The target is a protein kinase domain-containing protein from Pseudomonas, possibly a single domain of it. Its site is largely helical, with strands and loops alongside, and the binder was a nanobody. All structures and binding effects described here were computed, and none was measured in an experiment.

Target sequence: MKLVEIPTITHGVAQKALIECDRQNRTLTMLLEKGSRKTYVANDLYECLGLLRADFPETKFLCKGSKLNVHPSRMSSQMSAGIVAYELILGVPSEPDDVVNIFDFEDVDITNDIKQQRDFYIRWLDSLNRQQD

Starting nanobody: QVQLVESGGGSAQPGGSLRLSCAVSGSGFDPLVMGWFRQAPGKQRELVARIIIESGSTNYADSVKGRFTISRDNGWNTVYLQSNSLKPEDSAVYYCNVIIHDYDELRTLDYWGQGTQVTVSS

Residues are numbered sequentially along each chain, without an antibody numbering scheme. Each mutant was built from, and compared with, the best design up to that point, called the working design.

## Mutant 1

D30K/D110F came out behind in the prediction. In CDR1, Lys30 still lay against target Arg74, but now put two positive charges together. In CDR3, Phe110 exchanged a hydrogen bond to target Asn129 for packing on Pro93, Leu128 and Asn129. Repulsion may have outweighed that packing.

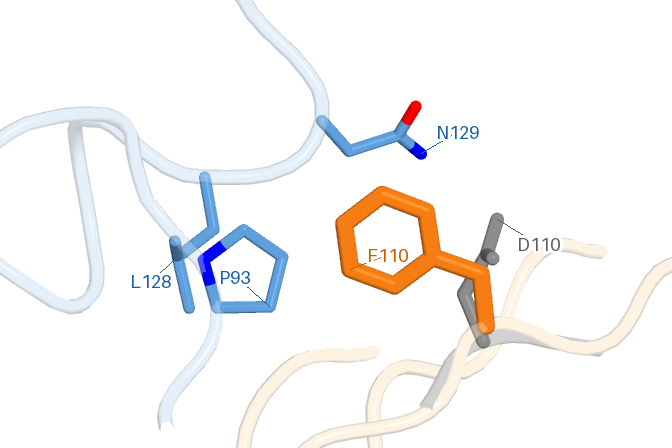
D110F by target Pro93, Leu128 and Asn129, with the old side chain gray, the new one orange and target residues blue. These views use one predicted model apiece and draw its polar contacts as dashes; some don't hold up in repeat predictions, and the text doesn't count them.

## Mutant 2

R50G/Y103L underperformed badly in silico, with no reliable binding pose. Arg50 in CDR2 had hydrogen-bonded to the backbone of target Leu128, and Tyr103 in CDR3 had rested on target Met75. Glycine removed the first side chain and leucine shrank the second, so either could have been responsible.

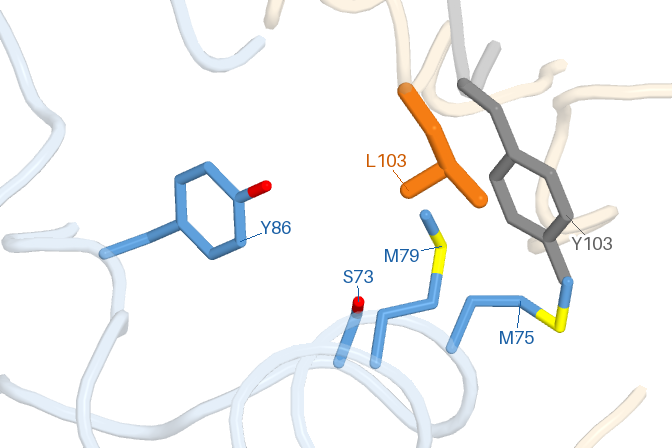
Y103L with target Ser73, Met75, Met79 and Tyr86.

## Mutant 3

I52V/Y103F came out far behind in the prediction and could not be placed with confidence. Ile52 in CDR2 had packed on target Ile122, Leu125 and Asp126. The mutant lacked only a carbon there and a hydroxyl at 103, suggesting a close fit at one or both positions.

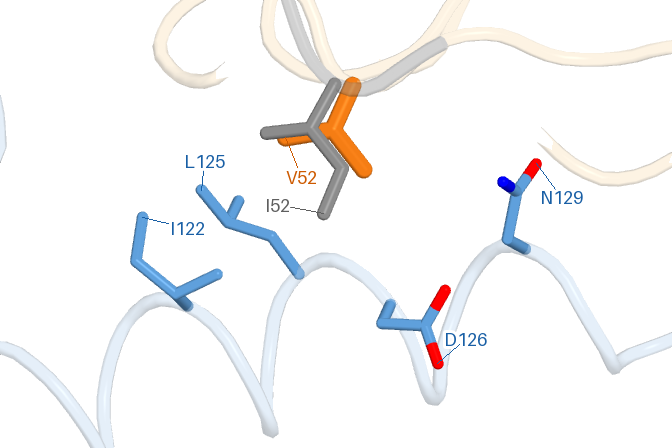
I52V with target Ile122, Leu125 and Asp126.

## Mutant 4

With L32Q/N97Q, the nanobody strongly underperformed in silico and its placement became uncertain. Glutamine put a polar group where CDR1's Leu32 had met the nonpolar target Leu125. It also lengthened CDR3's residue 97, perhaps spoiling its hydrogen bond to target Asn129.

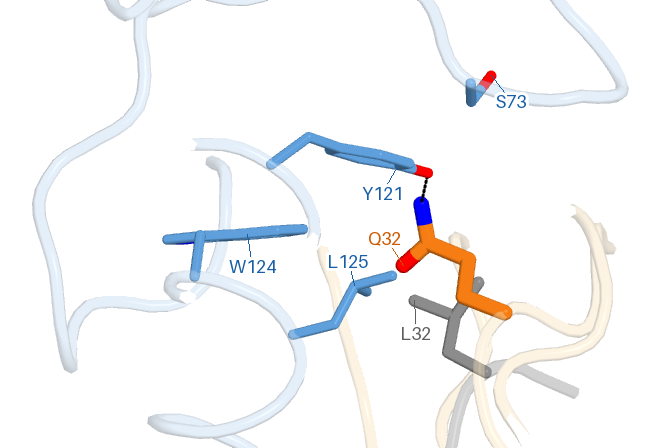
L32Q with target Tyr121, Trp124 and Leu125.

## Mutant 5

I52V/R107K fell far behind in the prediction, without a dependable pose. Arg107 in CDR3 had formed a salt bridge with target Glu95 and leaned on Pro96. Lysine kept the charge but not the flat guanidinium group. The recurrence of Val52 cast suspicion on it without isolating it.

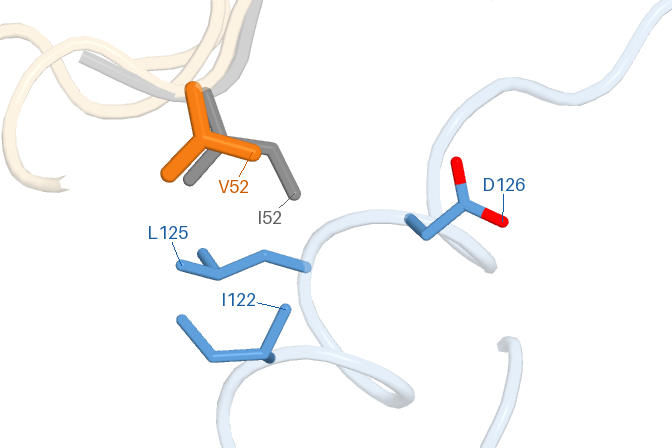
I52V laid onto the earlier design's pose, by target Ile122, Leu125 and Asp126.

## Mutant 6

S55D/D104F outperformed the starting nanobody in silico and became the working design. In CDR2, Ser55 had only grazed target Ile122, whereas Asp55 packed against it. Neighboring Glu54 also settled onto target Arg118, Tyr121 and Ile122, although framework Trp76 left target Arg74. Residue 104 in CDR3 had no steady contact before or after, so the visible gain lay in CDR2, though either replacement could have produced it.

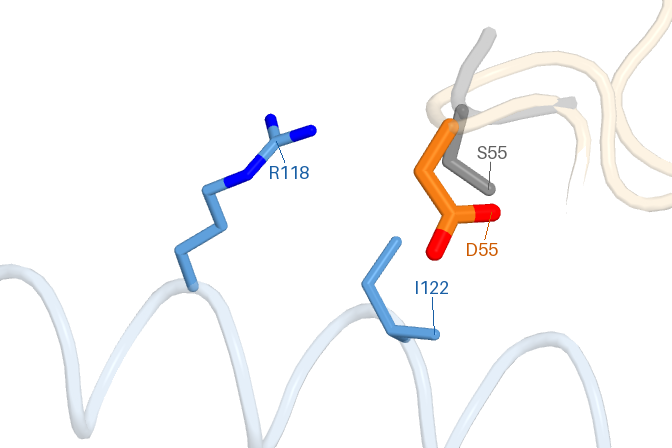
S55D with target Arg118 and Ile122.

## Mutant 7

The prediction put L106D/T108N far behind and offered no trustworthy pose. In CDR3, Leu106 had packed on target Pro96 and made a backbone hydrogen bond to Tyr86. Thr108 had packed on target Pro93 and Trp124 and hydrogen-bonded to both the backbone and side chain of Ser94. A charge beside nonpolar surface, or a poor fit at Ser94, could have unseated the loop.

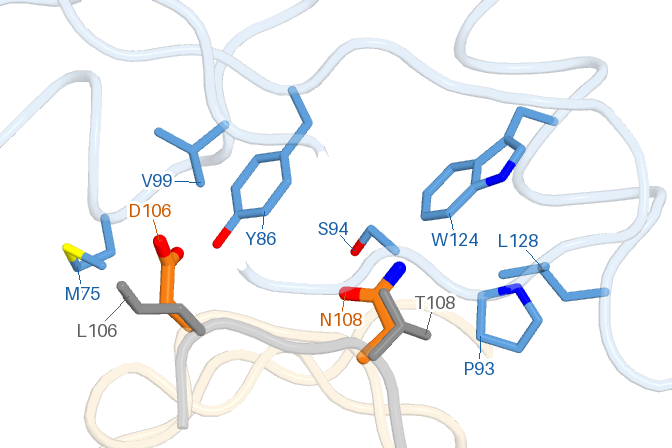
L106D and T108N laid onto the earlier design's pose, by target Tyr86, Pro93 and Ser94.

## Mutant 8

V33G/Y103F underperformed by a wide margin in silico, leaving the binding mode unresolved. Glycine removed the CDR1 side chain that had packed on target Leu125, and may have loosened that loop. Phe103 again lacked the hydroxyl, but its own effect remained unknown.

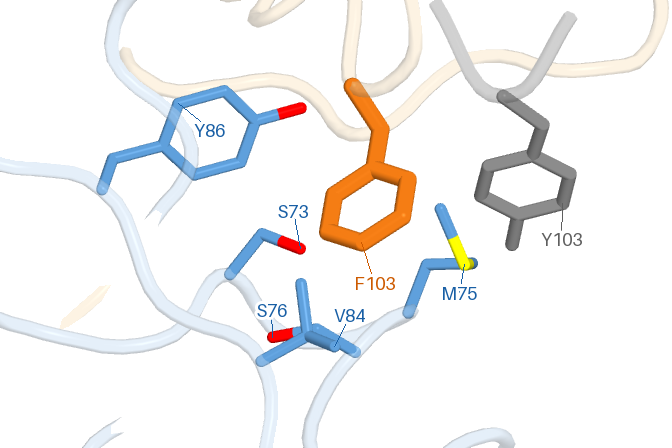
Y103F laid onto the earlier design's pose, by target Met75, Ser76 and Tyr86.

## Mutant 9

E105L/L106P came out ahead in the prediction, and both CDR3 replacements were carried forward. Pro106 lost the backbone hydrogen bond to target Tyr86 but packed on Val99 as well as Pro96. Its ring may have stiffened the loop in a suitable shape. Leu105, like the glutamate, merely brushed target Pro96.

Elsewhere, binder Asp30 gained a hydrogen bond to target Ser73 and contact with Met75, and binder Leu32 reached target Trp124. Binder His101 gave up its hydrogen bond to target Tyr86.

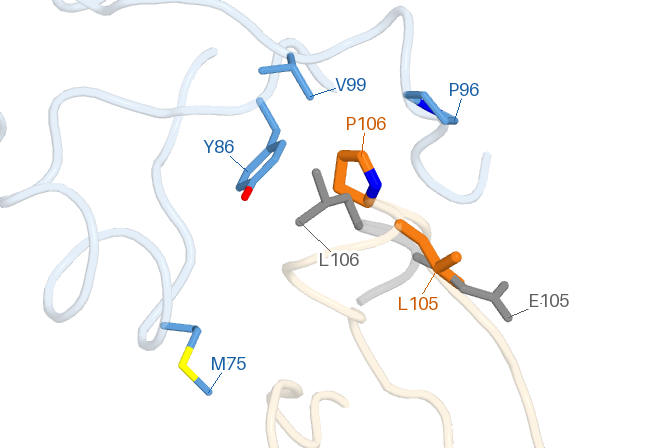
E105L and L106P with target Tyr86, Pro96 and Val99.

## Mutant 10

D55S/P106R underperformed the working design in silico. Ser55 still touched target Ile122, but binder Glu54 slipped off Tyr121 and Ile122. Arg106 retained target Pro96 and Val99 and added Tyr86. The shift in CDR2, or the loss of proline's rigidity, may have cost more than this extra packing returned.

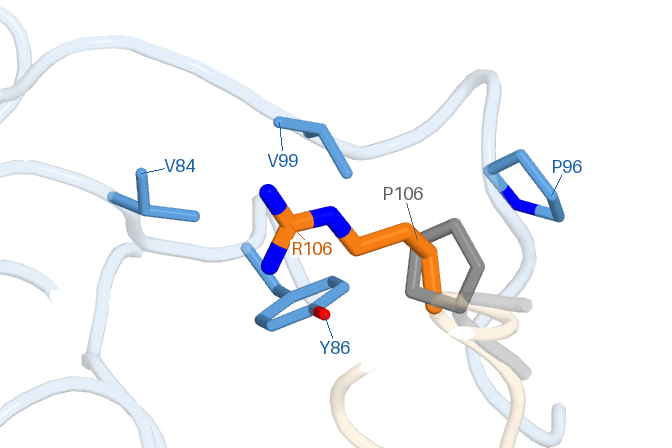
P106R with target Tyr86, Pro96 and Val99.

## Mutant 11

Y103H/T108E came out a long way behind in the prediction, with no convincing placement. Tyr103 had by then spread across target Met75, Ser76 and Met79, a patch probably less suited to the smaller, more polar histidine. Glutamate brought length and charge to where Thr108 had fitted against target Pro93 and Ser94.

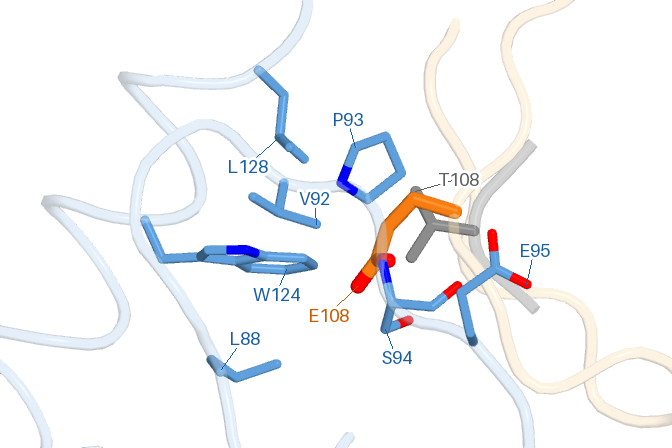
T108E laid onto the earlier design's pose, by target Pro93, Ser94 and Glu95.

## Mutant 12

R50H/T108Y heavily underperformed in silico, and the modelled complex was unreliable. Arg50 had formed a salt bridge with target Asp126 and hydrogen bonds to the backbone of Leu125, Asp126 and Leu128. Histidine, shorter and mostly neutral, was unlikely to reproduce these, while Tyr108 may have been too bulky beside target Ser94.

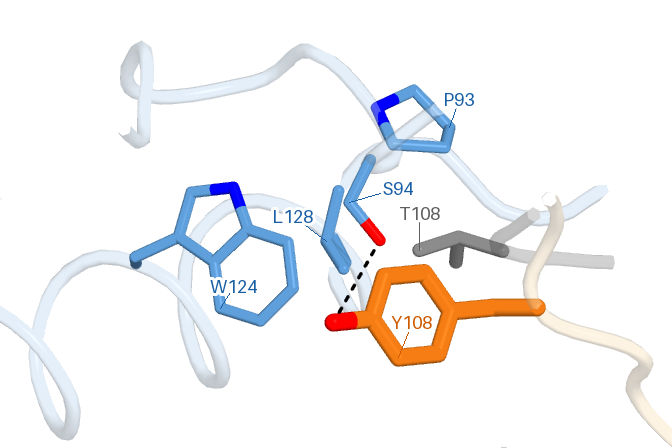
T108Y with target Pro93, Ser94 and Trp124.

## Mutant 13

Y103L/P106V ended up behind in the prediction. Leu103 held target Met75 but lost Ser76 and Met79, while Val106 kept target Pro96 and traded Val99 for Tyr86. Binder Arg50 also lost its salt bridge to target Asp126. Hydrophobic character alone apparently could not stand in for the shapes of the two rings.

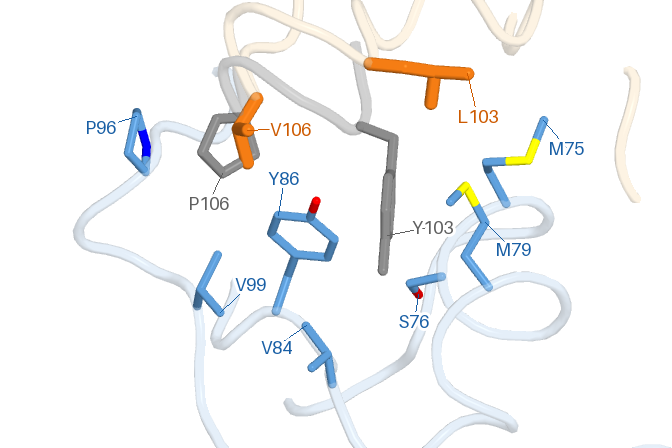
Y103L and P106V with target Met75, Met79, Tyr86 and Pro96.

## Mutant 14

In silico, I99L/P106M underperformed. In CDR3, Leu99 kept target Leu128 but lost Asn129. Met106 restored the backbone hydrogen bond to target Tyr86 and let go of Val99, while the CDR1 contacts gained in mutant 9 disappeared. Recovering that hydrogen bond seemed insufficient to offset the losses.

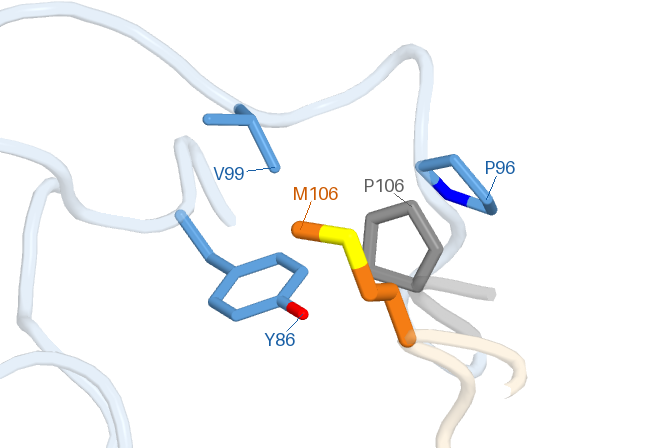
P106M with target Tyr86, Pro96 and Val99.

## Mutant 15

F29I/D110T came out ahead in the prediction and became the working design. Residue 29 in CDR1 only skimmed target Met75 before and after. Asp110 had by then been barely in reach of target Asn129, and Thr110 had no lasting contact. Binder Phe104 newly packed on target Met79, but the contacts of the replaced residues did not explain the gain.

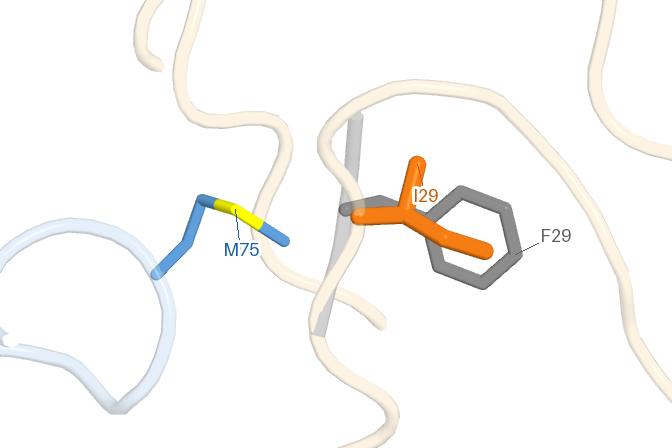
F29I with target Met75.

## Mutant 16

Y103Q/P106D underperformed severely in silico. Gln103 kept only target Met75, losing Ser76 and Met79. Asp106 hydrogen-bonded to target Tyr86 and stayed on Pro96 but lost Val99. Even with a new salt bridge from binder Asp55 to target Arg118, polar contacts appeared to be a poor exchange for nonpolar packing.

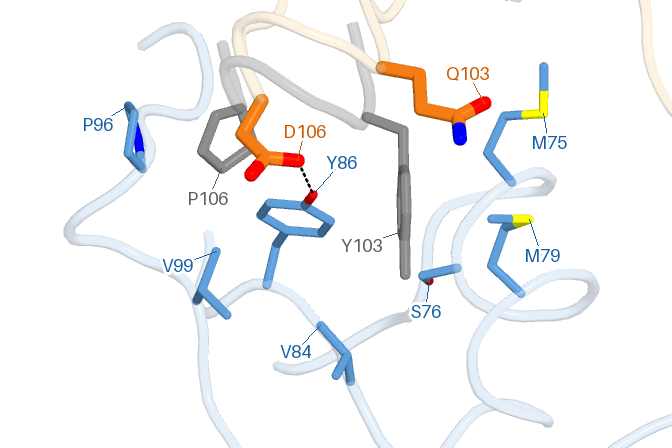
Y103Q and P106D with target Met75, Met79, Tyr86 and Val99.

## Mutant 17

I29Y/T108S came out far behind in the prediction. Tyr29 made only glancing contact with target Arg74 and Met75, and binder Trp76 lost its contact with Arg74. Ser108 preserved the hydrogen bonds to target Ser94 but no longer packed on it. Threonine's methyl group may have mattered, or the larger residue 29 may have disturbed CDR1. These small contact changes did not account for so large a drop.

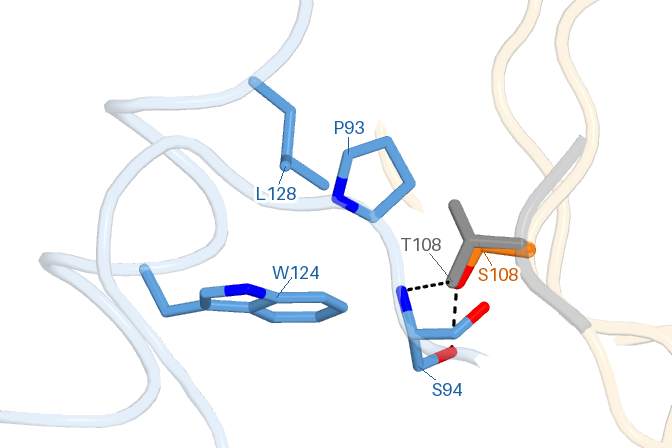
T108S with target Pro93, Ser94 and Trp124.

## Mutant 18

E54I/R107S underperformed in silico. Glu54 had formed a salt bridge with target Arg118 and lain along Tyr121, Ile122 and Leu125, which the shorter, neutral isoleucine scarcely reached. Ser107 likewise gave up arginine's packing on target Pro96, and binder Phe104 left target Met79. Both positions probably benefited from long side chains.

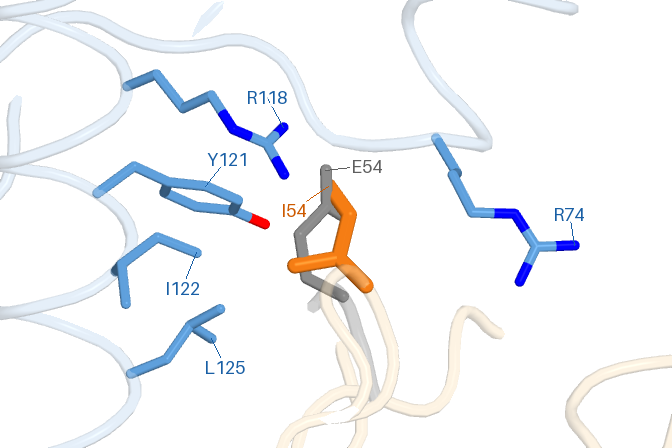
E54I with target Arg118, Tyr121, Ile122 and Leu125.

## The final design and the target's preferences

Mutant 15 was the best design overall, carrying F29I/S55D/D104F/E105L/L106P/D110T. It came out far ahead of the starting nanobody in the prediction, with a confidently modelled interface.

Final nanobody: QVQLVESGGGSAQPGGSLRLSCAVSGSGIDPLVMGWFRQAPGKQRELVARIIIEDGSTNYADSVKGRFTISRDNGWNTVYLQSNSLKPEDSAVYYCNVIIHDYFLPRTLTYWGQGTQVTVSS

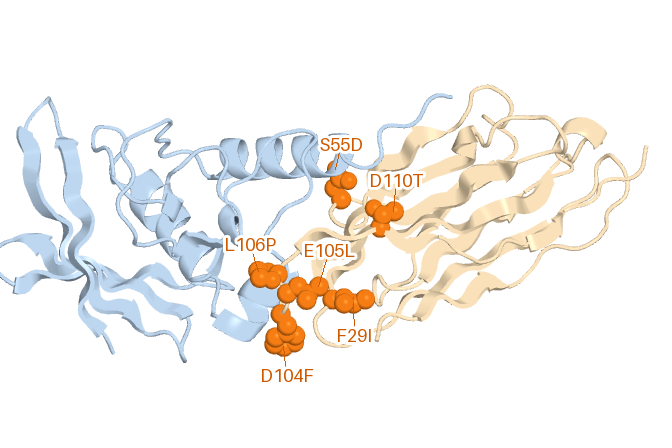
The final complex, with the target pale blue, the binder pale orange and side chains that differ from the start as orange spheres.

Because replacements always came in pairs, the preferences at single positions remained inferences. Along the target helix from Arg118 to Asp126, the predictions favored hydrophobic binder residues Leu32 and Ile52 against Leu125. These were flanked by long charged side chains, with binder Glu54 pairing with target Arg118 and binder Arg50 with target Asp126. Asp55 packed on target Ile122, while binder Asn97 and Ile99 met target Asn129.

Across the rest of the site, the predictions favored binder Asp30 beside target Ser73 and Arg74, and the aromatic Tyr103 and Phe104 over the Met75 and Met79 patch. They also favored a compact, rigid Pro106 against target Pro96 and Val99, Arg107 on Pro96, and Thr108 hydrogen-bonded to Ser94.

The predictions argued against a positive charge next to target Arg74, aspartate at binder position 106, and smaller side chains at 33, 50 and 52. Every mutant that replaced Tyr103 or Thr108 fell behind, even when the replacement was conservative. The modelled gains came from pairs that included lightly engaged positions and left those anchors intact.